# Mutating a nanobody against Cas6/Cse3/CasE

The target was the type I-E CRISPR-associated protein Cas6/Cse3/CasE from Pseudonocardiaceae.

Target sequence: MYLSRLVLNPQAPSVKRGIANVHDMHRTLMSAYPDQPELSAYRQAHGVLWRIDPARTAITQLVQSTTRPDWSRLPEGHVARAPETQSMRQVLDALTPGRRFAFRLLANPTEFSRTAAESPKRLPHRTTEAQVTWLIRQAERYGFVIPSAADGRPDLATTEIPQITGRKKGSRITVYAVRYDGHLVVTDPAALSGALTSGIGRAKAYGCGLLSLASPRAR

Starting nanobody, numbered sequentially like the target: EVQLLESGGGLVQPGGSLRLSCAASGRISGIVLMAWFRQAPGKERELVSEITRRGYTYYADSVKGRFTISRDNSKNTLYLQMNSLKPEDTAVYYCNALERRDGRLYLYWGQGTLVTVSS

The two are predicted to dock like this:
Amino acid sequence: MYLSRLVLNPQAPSVKRGIANVHDMHRTLMSAYPDQPELSAYRQAHGVLWRIDPARTAITQLVQSTTRPDWSRLPEGHVARAPETQSMRQVLDALTPGRRFAFRLLANPTEFSRTAAESPKRLPHRTTEAQVTWLIRQAERYGFVIPSAADGRPDLATTEIPQITGRKKGSRITVYAVRYDGHLVVTDPAALSGALTSGIGRAKAYGCGLLSLASPRAR
Amino acid sequence: EVQLLESGGGLVQPGGSLRLSCAASGRISGIVLMAWFRQAPGKERELVSEITRRGYTYYADSVKGRFTISRDNSKNTLYLQMNSLKPEDTAVYYCNALERRDGRLYLYWGQGTLVTVSS
């Protein structure tokens, strides 16, 4: 398993296209992996998860994959400097019960809506409480817990981001995404390792589902 | 909906032991996390230990190796075994539960039980 960090060049046409159309960003990233044309499972075959973390001075993209990427296949000028790629073996080996990490997740939290007169629909969670509750449910499933803050509420913050948008062959892509920042404690290392590999939630092709871990913050 | 009743606090010498209990009653099926917090005079409340529905535990660094959290599901009772007690452990200890129900989160606090560690 590999984790890459790309610093995107915002002046590159390929970066501008990918920001304007998330499907183009997806296609550009997949070019770094061996060709498997027309496969609906192409992203899954290489285990690709990614997230864009914009900041005042840089646009950083994290890309996780089971296949080693070839970043030389990216369009000329796409990155501002040479990508960094590391094995995730040390992170995976550090997953032991009781171990605490800081985390970030960009996810598409949804639920099925049932009405008396209609078929179920999948709807995004739009309130902070529903978004937090969705993640608590994922944590129970995927072998981690979000520890309590001093007030007894989960030690996490939610940030709504602008909708992720794009088009694929005329079909509109719209993803309602929430960024989670907080701390987690490992409860089931095997389940958490699976969640890191497969991602959490929907819209994984479009920059959601990558759970990233870091050393815990003091306070 | 959920009521938490702590017991087992008291006065103990340094190096001594106490066992705190927290009996939970009411609608307890949605509780996903139970915890012990403490608040010393003039200090902010802090998390001491917590236990998940599946039995996984967390301990603050200051109590690791000395305190043990456990739960008896048949009695709906949370325990904190406190060994090798120090004057710094003097505080009011609170039981806490987090319930997930109908897409919402609910917090419940006990009244607290005083632990005093002094010679």

All structures were computer models, and the effects on binding were predicted from them rather than measured.

## Design 1: E50I

The binder's framework residue E50, here mutated to isoleucine, lay against target P147 and hydrogen-bonded to both the backbone and side chain of S148. Carrying E50I, the binder was predicted to attach far less firmly than the starting nanobody, which remained the current lead. No reliable binding pose emerged. An isoleucine side chain cannot accept hydrogen bonds, so losing those to S148 was the likely cost.

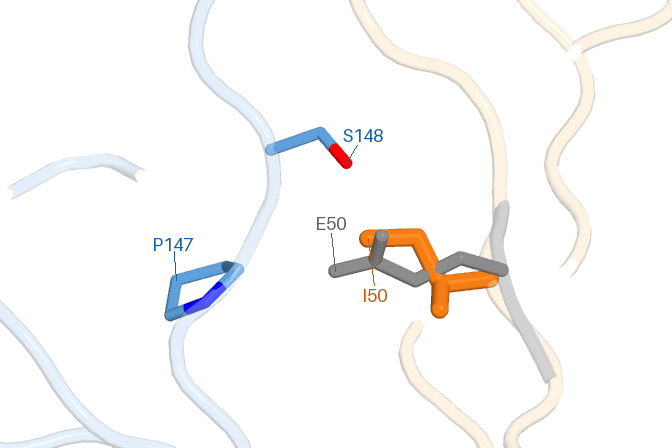
E50I overlaid on the lead's pose, with the old side chain gray, the new one orange, and target P147 and S148 blue. These views use one predicted model apiece and draw its polar contacts as dashes; the text follows the consensus of the predictions, so the two can differ.

## Design 2: R104Y

R104, in the binder's CDR3 loop, rested on target E129. Once R104Y was made, the binder was expected to grip much more loosely than the current lead. Its placement was uncertain, but removing a positive charge beside an acidic residue may have contributed.

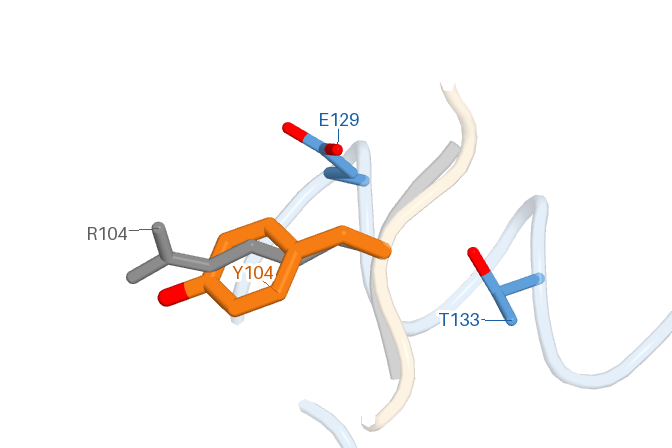
R104Y overlaid on the lead's pose, near target E129 and T133.

## Design 3: E50V

Valine replaced the binder glutamate that contacted target P147 and S148. The E50V mutation sharply decreased predicted affinity and left no dependable pose. Like isoleucine, valine is branched and nonpolar, which again suggested that S148 needed a polar partner.

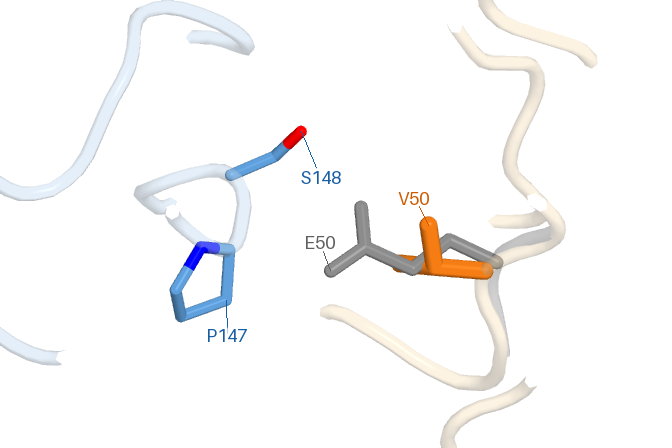
E50V superimposed on the lead's pose, beside target P147 and S148.

## Design 4: T52S, Y56L and L98I

In the binder's CDR2, T52 touched target V145, while Y56 lay against T187 and hydrogen-bonded to its backbone. L98 in CDR3 only grazed target P154. With T52S, Y56L and L98I together, the modelled interaction suffered badly. The binder could not be placed with confidence. Trimming two contacting side chains was a plausible cause, although no single mutation could be blamed.

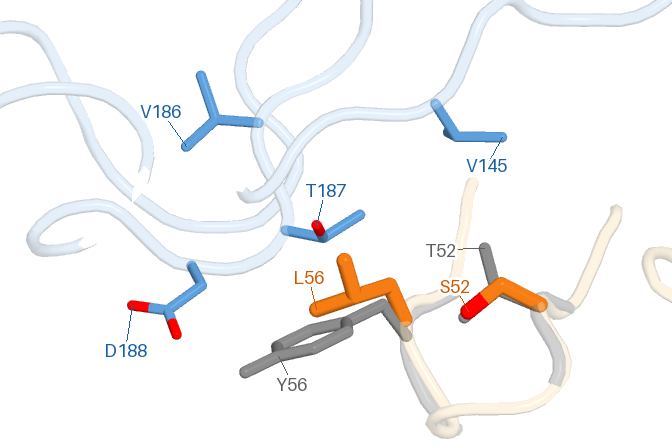
Y56L and T52S overlaid on the lead's pose, with target V145, V186, T187 and D188.

## Design 5: E50G, Y56H and G103E

All three binder residues had made hydrogen bonds to the target: E50 to S148, Y56 to T187, and the backbone of CDR3 residue G103 to T133. With E50G, Y56H and G103E, predicted binding moved steeply downward. No trustworthy pose was found. Removing the E50 side chain might have been enough, but the smaller ring at 56 or a less flexible CDR3 could also have mattered.

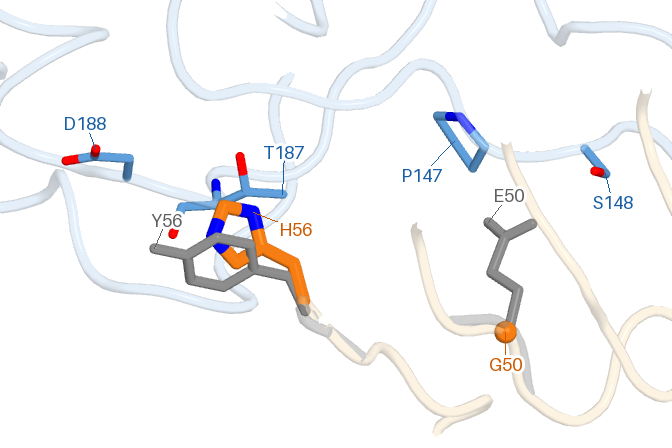
Y56H and E50G placed in the lead's pose, with target P147, S148, T187 and D188.

## Design 6: R104H

Histidine replaced binder R104, the neighbour of target E129. Carrying R104H, the binder was predicted to attach less firmly than the current lead. H104 still touched E129. Elsewhere, binder F37 gained contact with target G152, and binder L33 lost contact with V145. Histidine, like tyrosine, is mostly uncharged at neutral pH, so both results fitted a preference for positive charge here, although R104 had shown no salt bridge.

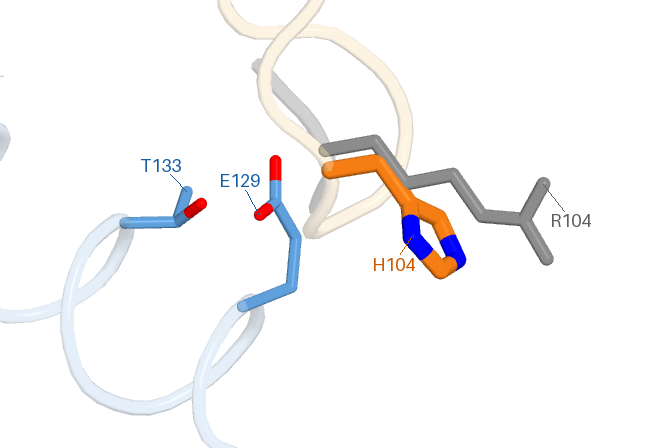
R104H beside target E129 and T133.

## Design 7: Y56N

Binder Y56 supplied both packing and a hydrogen bond at target T187. Once Y56N was made, the computed grip was far looser than the current lead's, and the pose was unresolved. Asparagine can form hydrogen bonds, but it probably lacked the reach and broad surface of the aromatic ring.

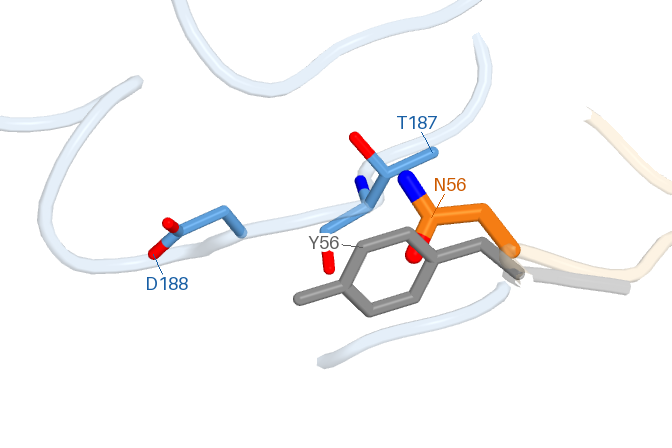
Y56N overlaid on the lead's pose, near target T187 and D188.

## Design 8: R54V

R54 in the binder's CDR2 formed a salt bridge with target D188 and a hydrogen bond to the backbone of E140. The R54V mutation greatly decreased predicted affinity. New contacts could not be assigned reliably, but a short nonpolar side chain can make neither interaction, which probably explained the loss.

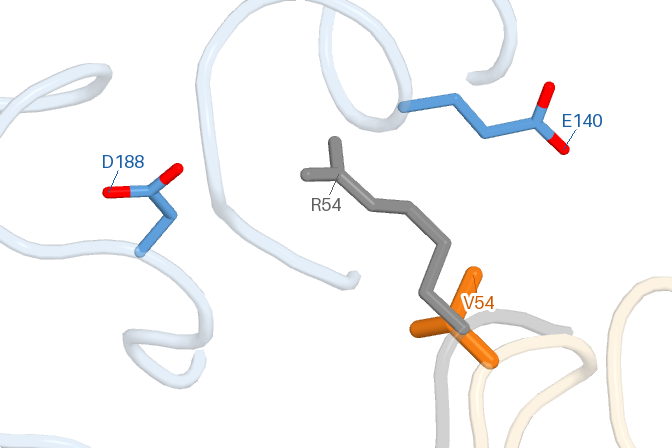
R54V with target E140 and D188.

## Design 9: R100K

R100 in the binder's CDR3 formed a salt bridge with target E140 and lay against T133 and the similarly charged R137. The modelled interaction suffered severely in the R100K variant, for which no convincing pose emerged. Lysine kept the charge, so arginine's broad, flat tip may have mattered more than charge alone.

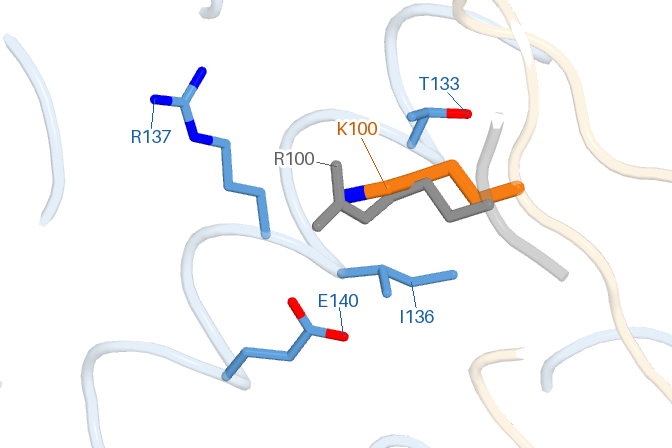
R100K among target T133, I136, R137 and E140.

## Design 10: L107D

L107 in the binder's CDR3 sat against G152 in a target loop. With L107D, predicted binding fell far below that of the current lead. The pose was uncertain. Glycine exposes backbone that a leucine can cover, whereas aspartate would probably have had to shed water there without a compensating partner.

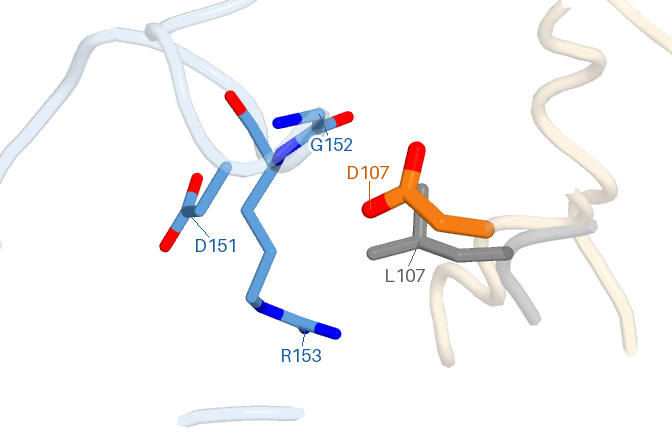
L107D superimposed on the lead's pose, beside target D151, G152 and R153.

## Design 11: V32L, E50D and T57I

Binder V32 in CDR1 touched target E140, binder E50 bonded to S148, and T57 in CDR2 just brushed target G98. Carrying V32L, E50D and T57I, the binder was predicted to attach far less firmly, with no well-defined pose. Aspartate may have been too short to keep the bonds to S148, but the three effects could not be separated.

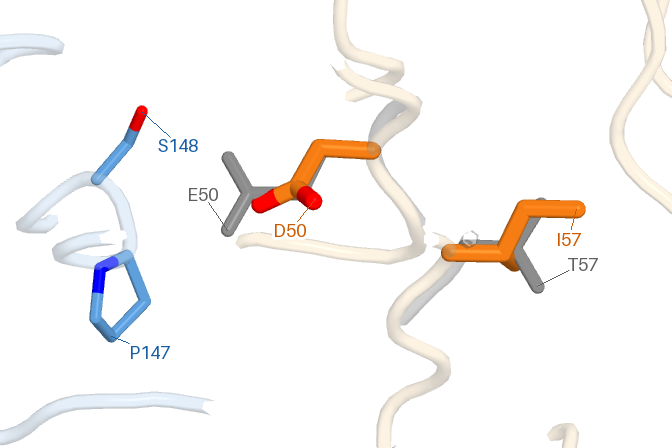
E50D and T57I overlaid on the lead's pose, with target P147 and S148.

## Design 12: L33R

L33 in the binder's CDR1 made a hydrophobic contact with target V145. Once L33R was made, the binder was predicted to grip far more tightly, and this design became the current lead.

R33 hydrogen-bonded to target S148 and to the backbone of G152. Its length and multiple donors probably let it satisfy polar groups in this loop that leucine could not use. Other changes may have helped: binder R53 gained a salt bridge with target E140, binder Y56 reached V145, and binder F37 exchanged S148 for G152. Meanwhile, binder R100 and R104 stopped packing against target R137 and E129, respectively.

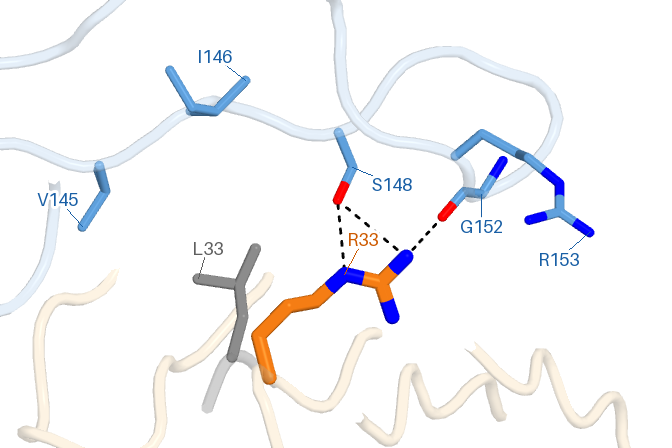
L33R with target V145, I146, S148, G152 and R153.

## Design 13: R100Y

In the current lead, binder R100 touched target T133 and remained near the positive charge of R137. The R100Y mutation decreased predicted affinity, so the lead was unchanged. Y100 kept the T133 contact, and binder L105 and L107 gained contacts with target T133 and R153, respectively. However, binder V32 lost its contact with I136, which may have outweighed the relief of charge repulsion.

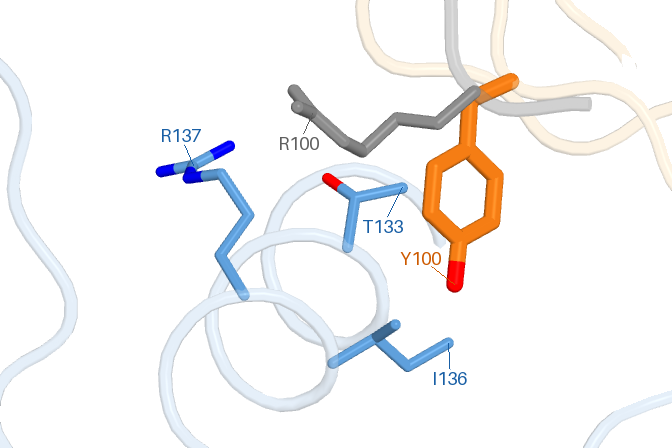
R100Y near target T133, I136 and R137.

## Design 14: V32L

Binder V32 rested on I136 of a target helix in the current lead. The modelled interaction suffered in the V32L variant, which was not carried forward. L32 only skimmed target I136 and E140, although binder L107 gained contact with R153. In these surroundings, the longer side chain apparently fitted the helix less well.

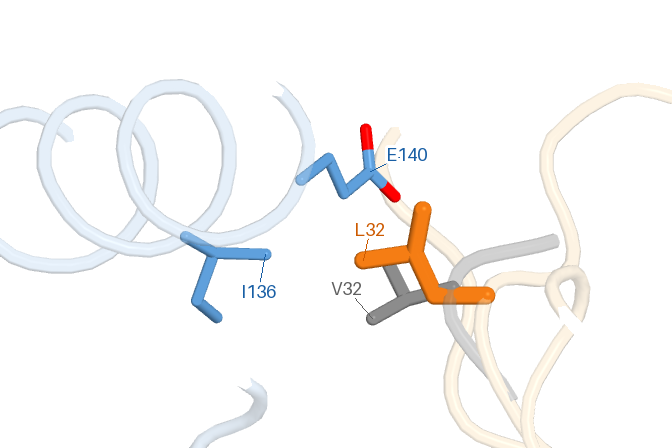
V32L beside target I136 and E140.

## Design 15: V32L, Y58N and R100Y

In the current lead, binder V32 touched target I136 and binder R100 touched T133. Y58 in CDR2 lay against target R219 and hydrogen-bonded to it. With V32L, Y58N and R100Y together, predicted binding moved upward, and this design became the current lead.

The binder shifted on the target. Its L32 now met target T133 and I136, its Y100 covered A130 and T133, and its N58 touched V185 instead of R219. Binder E50 gained packing against target P147, and binder R54 gained a hydrogen bond to the E140 backbone. Binder Y56 traded V145 and V185 for E140, while binder L105 lost I136.

V32L and R100Y had each lowered predicted affinity alone, so the shifted pose may have let them sit better on the helix. Y58N was never tested alone, nor the other two as a pair, so the gain could be credited only to the combination.

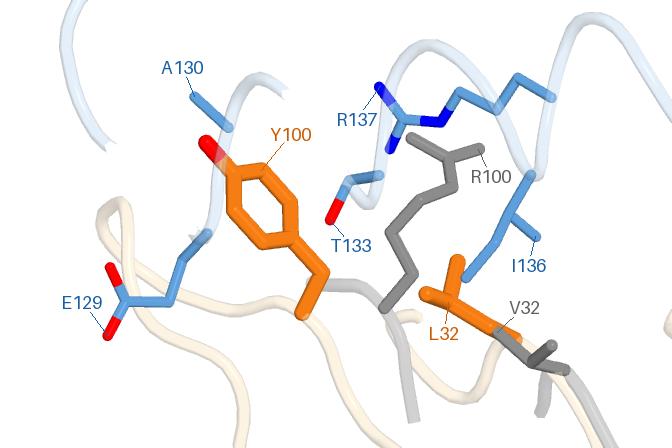
R100Y and V32L with target E129, A130, T133, I136 and R137.

## What the predictions favored

The best design overall carried V32L, L33R, Y58N and R100Y. Its interface was modelled with confidence, and its predicted binding was far better than that of the starting nanobody.

Final sequence: EVQLLESGGGLVQPGGSLRLSCAASGRISGILRMAWFRQAPGKERELVSEITRRGYTNYADSVKGRFTISRDNSKNTLYLQMNSLKPEDTAVYYCNALEYRDGRLYLYWGQGTLVTVSS

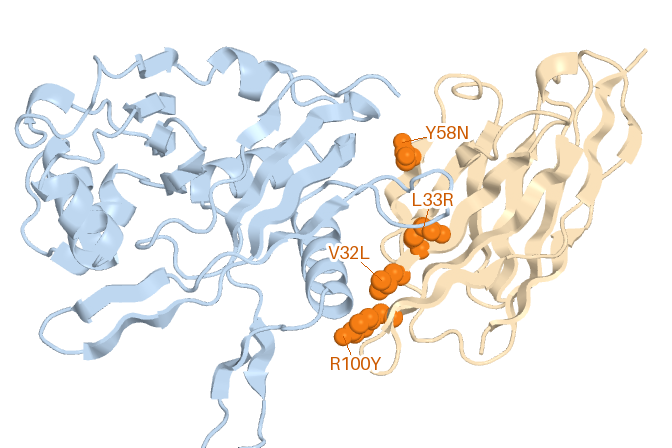
The final complex, with the target pale blue, the binder pale orange and the mutated side chains as orange spheres.

Along the target loop from P147 to R153, the predictions favored long hydrogen-bonding side chains: binder R33 for S148 and the G152 backbone, and binder E50 for S148. Hydrophobic binder residues F37, L47, L107 and W109 covered the same loop. Nonpolar residues at position 50 and aspartate at 107 were choices to avoid.

Around target E140 and T187, the models preferred a long, polar arginine at binder position 54 and an aromatic tyrosine at 56 to smaller replacements. Beside target E129, they preferred arginine at binder position 104 to either ring tested.

Against the target helix from A130 to I136, the predictions favored leucine at binder position 32 and tyrosine at 100, but only in the design that combined them with N58. Either mutation alone was unfavorable, as was lysine at 100, so these positions were best judged together.